The chemical problem at this site was how to cover exposed aromatic side chains while also accommodating the carboxylates and other polar groups around them. Burying a ring is generally favorable, but taking water from a nearby charge is costly unless something replaces it. The target was a DUF86 domain-containing protein from Campylobacter, and the binder a helical miniprotein of 65 residues. All structures and changes in binding described here were predicted, and none was measured.

Target sequence: MSDDVKRLGDISKRINSINKICEKYGGIYEALENFEEAQPAIMMHLIVCNENIDKLMYSDEIDIKSILSQKELRGIKAIRNIAAHDYEGLDFSIIHDVVKYYLPSIKTNIDRFLVSQKEIGGSSGSNVHKVSNDTAKSKEKEK

Starting binder: GVEEMKALVRKTFIEEGYDVENAPMYKFAVNKIERDGKADGVIRLLESHRKPAMRKLAEKLKALQ

Modelled complex:
């Protein structure tokens, strides 16, 4: 398993952890109010996700731009403003928007890619068979 | 305006039992509105809240801007 595939898996796992934290506290707002546990945990996960995306941007193996849209990439990168800004603490609206509006599709697209990679690497014979033959036969039938 | 929105946020947080002088979410909300001159981010955050009073605050803020 390549380092890039491991990074994508880590991102997906951390998004799942954020979702579980929010569920435990009754929602994103309620989790962010929890200074002692949920807020720092969510922040750490988002920071590490951003670091993994940065490294994937320079990958020779995987083209992250083919997995995530520009809107998704810009959305999660907004976390950088949290770590460097001049509020009395975190910008909760940025964290909220990332978790609510960007992370779900990011996780879906990463998971979809990871499933396709397992089928290519682990069961490629069946998957390759279906894709090439079904496509060609469908075109012939439509004639 | 900004001052009306900040006053509404303060009133609602007090009614909901927050000690606004020591409530980080309140301080964030009023500072964000002041800095941005609008409440878009605060509105979206409040819309996610479980308490109806906070979601209603989001509706009232929309009406003010």
């Amino acid at each position: 398993m390549s380092d890039d595939v491991k990074r994508l898996g880590d991102i997906s796992k951390r998004i799942n952890s954020i979702n579980k934290i929010c569920e435990k506290y009754g929602g994103i707002y309620e989790a962010l109010e929890n200074f002692e546990e949920a807020q720092p945990a969510i922040m750490m996960h988002l920071i590490v996700c951003n670091e993994n995306i940065d490294k994937l941007m320079y990958s020779d193996e995987i083209d992250i731009k083919s997995i995530l849209s520009q809107k998704e990439l810009r959305g999660i990168k907004a976390i950088r403003n949290i770590a460097a800004h001049d509020y009395e603490g975190l910008d909760f609206s940025i964290i909220h928007d990332v978790v609510k509006y960007y992370l779900p599709s990011i996780k879906t697209n990463i998971d979809r890619f990871l499933v396709s990679q397992k089928e290519i690497g682990g069961s490629s014979g069946s998957n390759v068979h279906k894709v090439s033959n079904d496509t060609a036969k469908s075109k012939e039938k439509e004639k | 305006g900004v001052e009306e929105m900040k006053a509404l946020v303060r009133k609602t947080f007090i009614e909901e039992g927050y000690d606004v002088e020591n409530a980080p979410m309140y301080k964030f909300a009023v500072n964000k509105i002041e800095r941005d001159g609008k409440a878009d981010g605060v509105i979206r955050l409040l819309e996610s809240h479980r308490k109806p009073a906070m979601r209603k605050l989001a509706e009232k803020l929309k009406a003010l801007q």

In the starting model, the binder's helix 2, helix 3 and nearby loops formed the interface. Binder Met25 and Leu45 lay against target Tyr29 and Phe92, with polar contacts around them. Each mutant was made from, and compared with, the best design up to that point, called the template.

## Mutant 1: Arg50Asn

Arg50Asn underperformed the template in silico and was discarded. In the loop after helix 3, binder Arg50 had rested against target Gly26 and Glu30, making a salt bridge and a backbone hydrogen bond to the latter. The mutant had no reliable docked structure, but a short, neutral asparagine would plausibly sacrifice both reach and charge pairing.

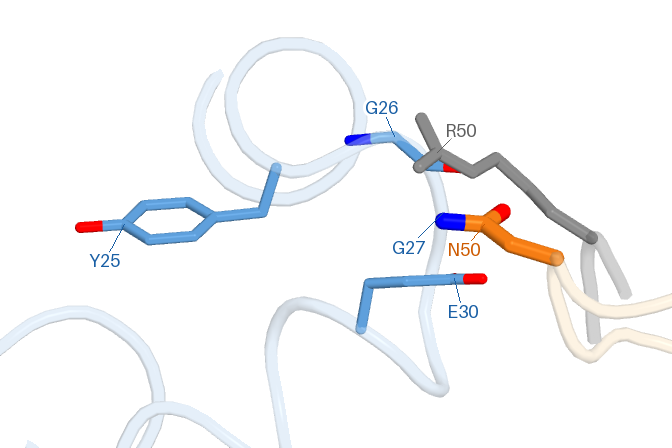
Arg50Asn is overlaid on the earlier pose near target Gly26 and Glu30, with the old side chain gray, the new one orange and target residues blue. Only one of the repeated predictions is pictured each time, with dashes for its possible hydrogen bonds; the text counts only contacts that most of the models share.

## Mutant 2: Pro24Phe

With Pro24Phe, the design was less likely to bind, by the model, so the template stood. Binder Pro24, in helix 2, had only grazed target Phe92. A phenyl ring might have enlarged that contact, yet the complex could not be placed with confidence. The ring may have been too bulky or too nonpolar for this spot.

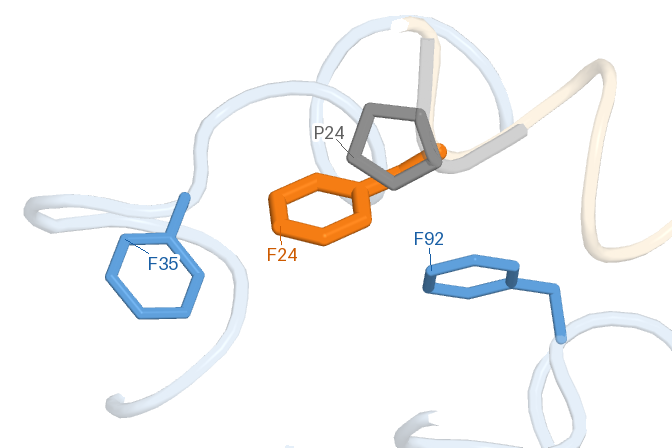
Pro24Phe is superimposed on the earlier pose beside target Phe35 and Phe92.

## Mutant 3: Phe28Gln and Arg44Val

Phe28Gln with Arg44Val underperformed in silico, and neither was kept. Binder Phe28, in helix 2, had covered target Asp91, Phe92 and Ser93. Binder Arg44, in helix 3, had formed a salt bridge with target Asp97, a backbone hydrogen bond with His96 and packing contacts with Asp97 and Tyr101. No dependable pose emerged, and losing either the ring or the charge could have been responsible.

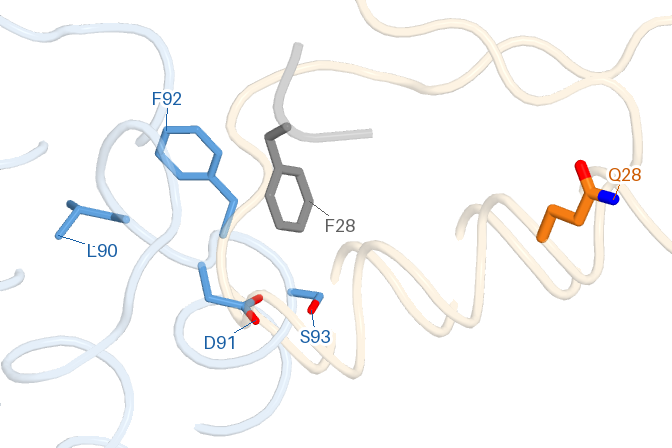
Phe28Gln is laid onto the earlier pose alongside target Asp91, Phe92 and Ser93.

## Mutant 4: Lys32Phe and Arg35Trp

Lys32Phe and Arg35Trp together gave a design less likely to bind, by the model, and were dropped. In helix 2, binder Lys32 had paired with the carboxylate of target Asp91, while Arg35 brushed target Asp86. The mutant's placement was uncertain. Large aromatics may suit this acidic edge poorly, though the effects of the individual changes could not be separated.

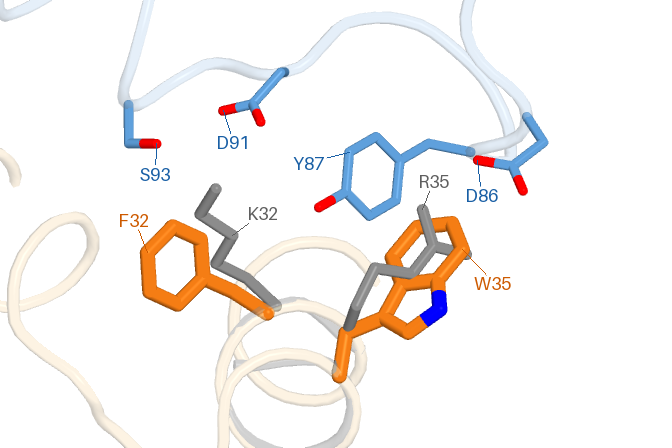
Lys32Phe and Arg35Trp are overlaid on the earlier pose near target Asp86, Tyr87 and Asp91.

## Mutant 5: Lys27Gln and Arg44Lys

The mutant carrying Lys27Gln and Arg44Lys underperformed in silico and was set aside. Binder Lys27, in helix 2, had made no persistent contact, whereas Arg44 engaged target His96, Asp97 and Tyr101. Retaining a positive charge at 44 was not enough to keep a credible pose. Lysine lacks the flat guanidinium that pairs so well with aspartate, but Lys27Gln could also have contributed.

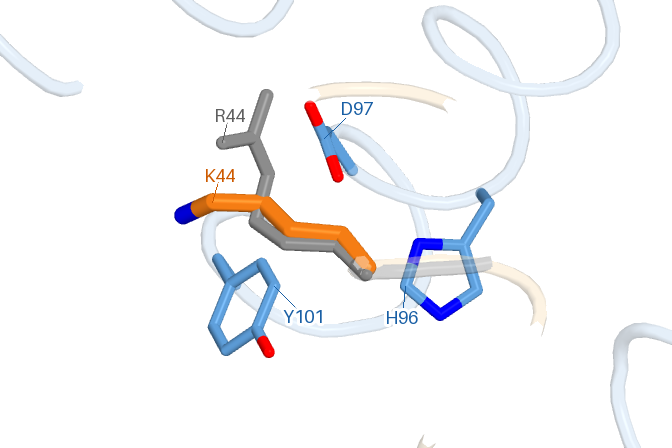
Arg44Lys is superimposed on the earlier pose next to target His96, Asp97 and Tyr101.

## Mutant 6: Met25Leu and Val42Ala

Met25Leu plus Val42Ala was less likely to bind, by the model, leaving the template unchanged. Binder Met25, in helix 2, had nestled among target Tyr29, Leu32, Glu33 and Phe92; Val42, in helix 3, had no lasting contact. The mutant did not dock convincingly. Branched leucine may fit less well than flexible methionine, or the smaller alanine may have loosened the binder's own fold.

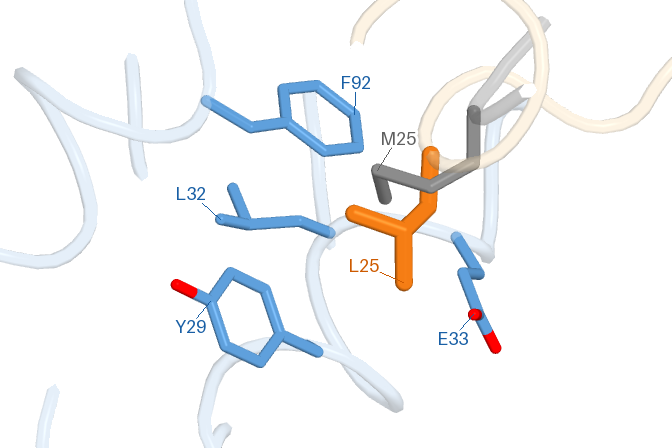
Met25Leu is shown with target Tyr29, Leu32, Glu33 and Phe92.

## Mutant 7: Phe28Tyr and His49Ser

Phe28Tyr with His49Ser outperformed the template in silico by a wide margin and replaced it. Binder Tyr28 still lay against target Asp91 and Phe92, but unlike phenylalanine it hydrogen-bonded to Asp91 and to Ser93, including the serine's backbone. In the loop after helix 3, Ser49 kept the histidine's contact with target Tyr29 and added a hydrogen bond to Glu30.

Elsewhere, binder Leu46 met target Tyr29, and binder Lys51 formed salt bridges with Glu30 and Glu33, although binder Ser48 lost its hydrogen bond to target His96. Each new hydroxyl apparently found polar partners beside an existing packing contact, but neither change could be credited alone.

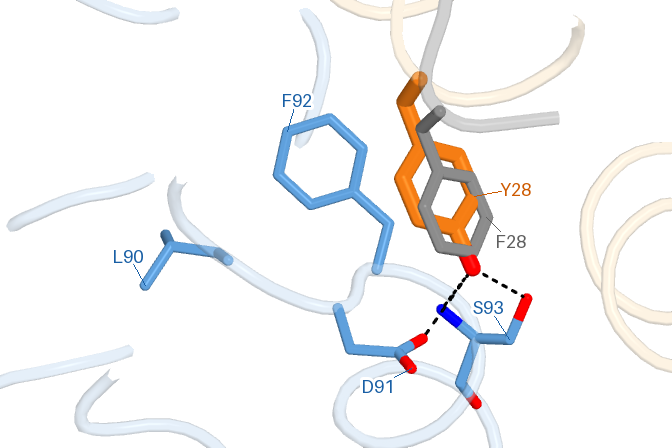
Phe28Tyr is shown with target Leu90, Asp91, Phe92 and Ser93.

## Mutant 8: Arg44Trp

Arg44Trp badly underperformed in silico and was not retained. Binder Arg44 had supplied the salt bridge to target Asp97 and a backbone hydrogen bond to His96; with tryptophan, no trustworthy complex was obtained. This isolated change supported the inference from the valine and lysine mutants that arginine's charge and shape both suit the position.

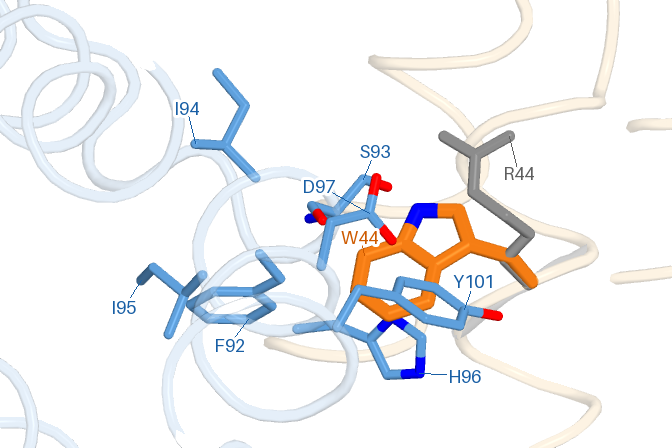
Arg44Trp is laid onto the earlier pose near target Ser93, His96, Asp97 and Tyr101.

## Mutant 9: Lys32Ser

Lys32Ser made the design more likely to bind, by the model, and was carried forward. The salt bridge from binder Lys32 to target Asp91 disappeared, and the serine made no consistent contact. Meanwhile, binder Ser48 regained its hydrogen bond to target His96 and acquired one to Lys100. The local contacts did not explain the gain. Perhaps a small residue let the binder settle differently, as the phenylalanine tried earlier might not have.

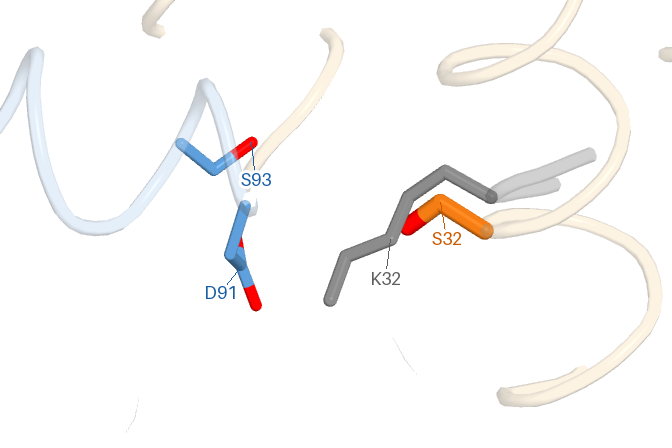
Lys32Ser is shown near target Asp91 and Ser93.

## Mutant 10: Pro24Gln

The Pro24Gln mutant outperformed the template in silico and took its place. Binder Pro24 had by then been resting on target Phe92. Glutamine kept that contact, extended to Phe35 and hydrogen-bonded to Gln39, while binder Met25 lost contact with target Glu33. Its methylenes could lie against the rings while its amide reached a polar partner, a combination unavailable to the earlier phenylalanine.

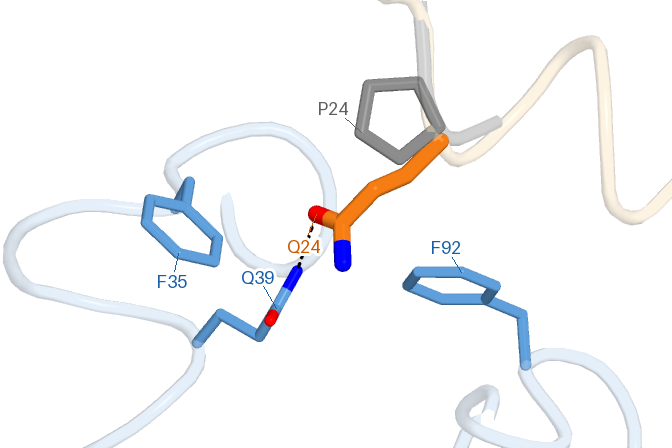
Pro24Gln is shown with target Phe35, Gln39 and Phe92.

## Mutant 11: Tyr18Arg and Leu46Gly

Combining Tyr18Arg with Leu46Gly left the design less likely to bind, by the model, and the template was retained. Binder Tyr18, in a loop, had lain against target Glu33 and hydrogen-bonded to it; arginine made a salt bridge instead. Gly46, in helix 3, lost leucine's contact with target Tyr29.

Binder Arg44 gained packing against target Asp97, but Tyr28 lost its hydrogen bonds to Asp91 and the Ser93 backbone, and binder Gly41 lost its backbone bond to Ser93. These distant losses suggested a shift across the interface, which either change might have caused.

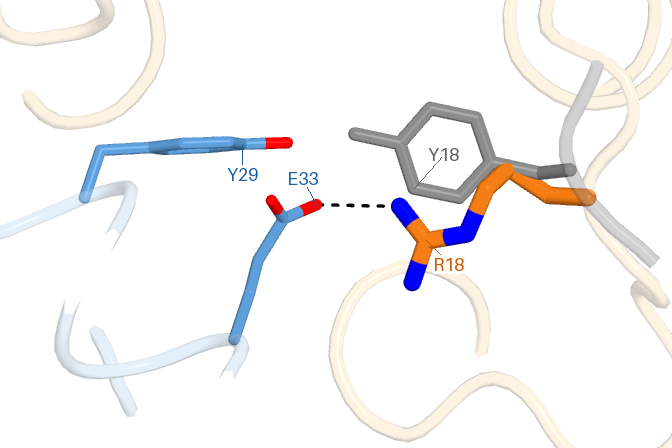
Tyr18Arg is shown with target Tyr29 and Glu33.

## Mutant 12: Tyr28His and Gly41Ser

Tyr28His with Gly41Ser performed about level with the template in silico and was not adopted. Binder His28 preserved the packing on target Asp91, Phe92 and Ser93 and the hydrogen bonding to Ser93, but not the bond to Asp91. In helix 3, Ser41 only skimmed target Ser93, where glycine had made a backbone hydrogen bond. Binder Met25 also lost contact with target Leu32. These losses carried no evident net cost, suggesting that another polar ring could serve at 28.

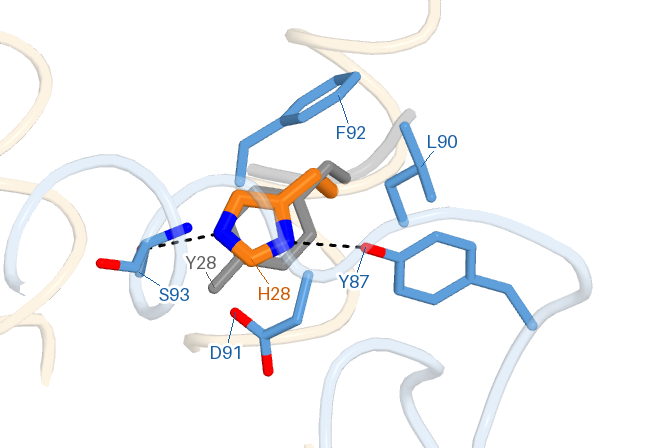
Tyr28His is shown with target Asp91, Phe92 and Ser93.

## Mutant 13: Gln24Met and Lys51Glu

Gln24Met together with Lys51Glu was far less likely to bind, by the model, and both were discarded. No reliable pose was found. Methionine could not reproduce the amide hydrogen bond from binder Gln24 to target Gln39, and binder Glu51 put a negative charge where the loop's lysine had paired with target Glu33. Repulsion was a plausible cause, though the changes were not tested separately.

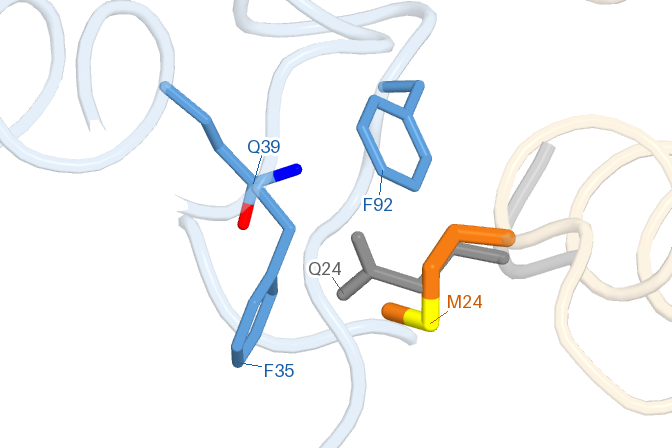
Gln24Met is overlaid on the earlier pose beside target Phe35, Gln39 and Phe92.

## Mutant 14: Ser49Phe

Ser49Phe underperformed sharply in silico, so the serine stayed. Binder Ser49 had sat against target Tyr29 while hydrogen-bonding to Glu30. The mutant's docking was unresolved, but phenylalanine would remove that hydroxyl and probably crowd a carboxylate with a nonpolar ring.

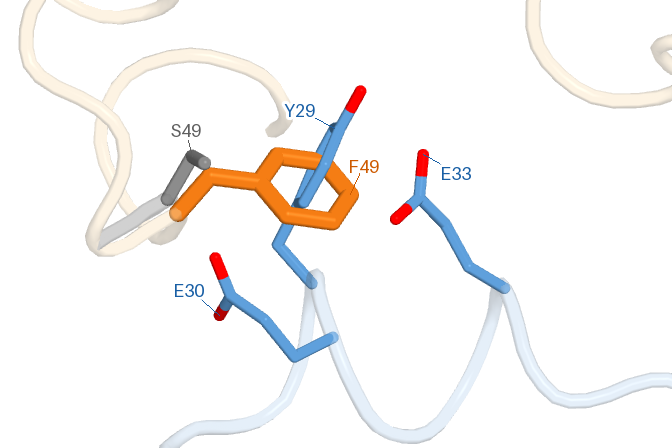
Ser49Phe is superimposed on the earlier pose near target Tyr29, Glu30 and Glu33.

## Mutant 15: Ser49Met

Ser49Met gave a design much less likely to bind, by the model, and was dropped. Again no convincing complex replaced the one in which binder Ser49 contacted target Tyr29 and Glu30. Since a flexible chain fared poorly as well as a rigid ring, the position seemed to prefer something small and polar.

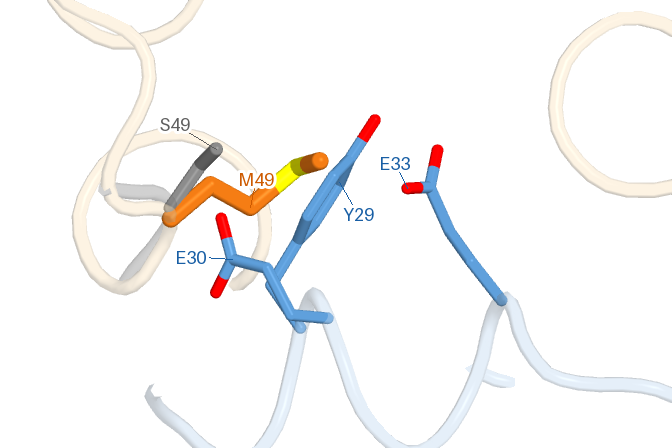
Ser49Met is laid onto the earlier pose near target Tyr29, Glu30 and Glu33.

## Mutant 16: Arg35Gly and Ser48Leu

Arg35Gly paired with Ser48Leu greatly underperformed in silico, and neither was kept. Binder Arg35 had been only marginally in contact with target Asp91, whereas Ser48, in helix 3, hydrogen-bonded to target His96 and Lys100. The mutant had no well-defined pose. Leucine's side chain could not make those bonds, and glycine might also have destabilized helix 2.

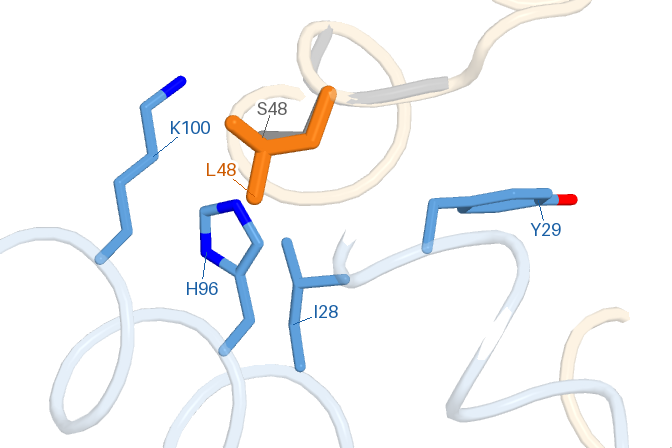
Ser48Leu is overlaid on the earlier pose beside target Tyr29, His96 and Lys100.

## What the predictions favored

The best design was mutant 10, carrying Pro24Gln, Phe28Tyr, Lys32Ser and His49Ser. It far outperformed the starting binder in silico, and its interface was predicted with confidence.

Final binder: GVEEMKALVRKTFIEEGYDVENAQMYKYAVNSIERDGKADGVIRLLESSRKPAMRKLAEKLKALQ

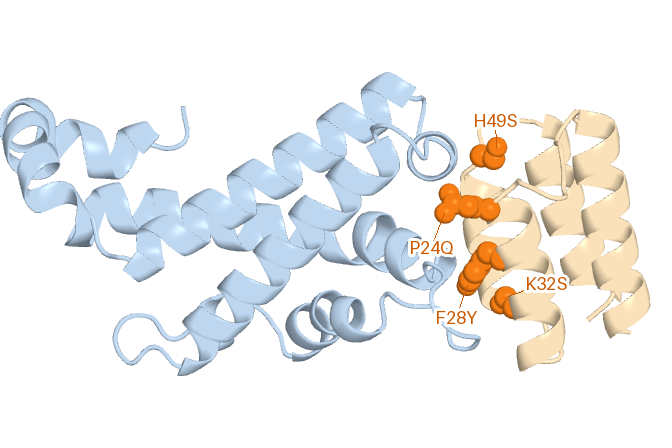
The final complex is shown with the target pale blue, the binder pale orange and the side chains that differ from the start as orange spheres.

The predictions favored a nonpolar center, with binder Met25, Leu45 and Leu46 covering target Tyr29, and Met25 and Leu45 also meeting Phe92. Beside it, they favored side chains that both pack and hydrogen-bond: Gln24 against target Phe35 and Gln39, a polar ring at 28 against Asp91 through Ser93, and Tyr18 against Glu33. Small hydroxyl residues suited 48, facing target His96 and Lys100, and 49, facing Tyr29 and Glu30.

Along the acidic rim, the model preferred binder Arg44 opposite target Asp97, Arg50 against Glu30 and Lys51 opposite Glu33, although serine did better than a salt-bridging lysine at 32. The evidence for positions 18, 25, 46, 48 and 51 came from contacts and paired changes, and Leu45 was never varied. The predictions argued against bulky nonpolar residues at 24, 44 and 49 and, less certainly, against similar residues at 32 and 48, glycine within the helices at 35 and 46, or an acid facing Glu33.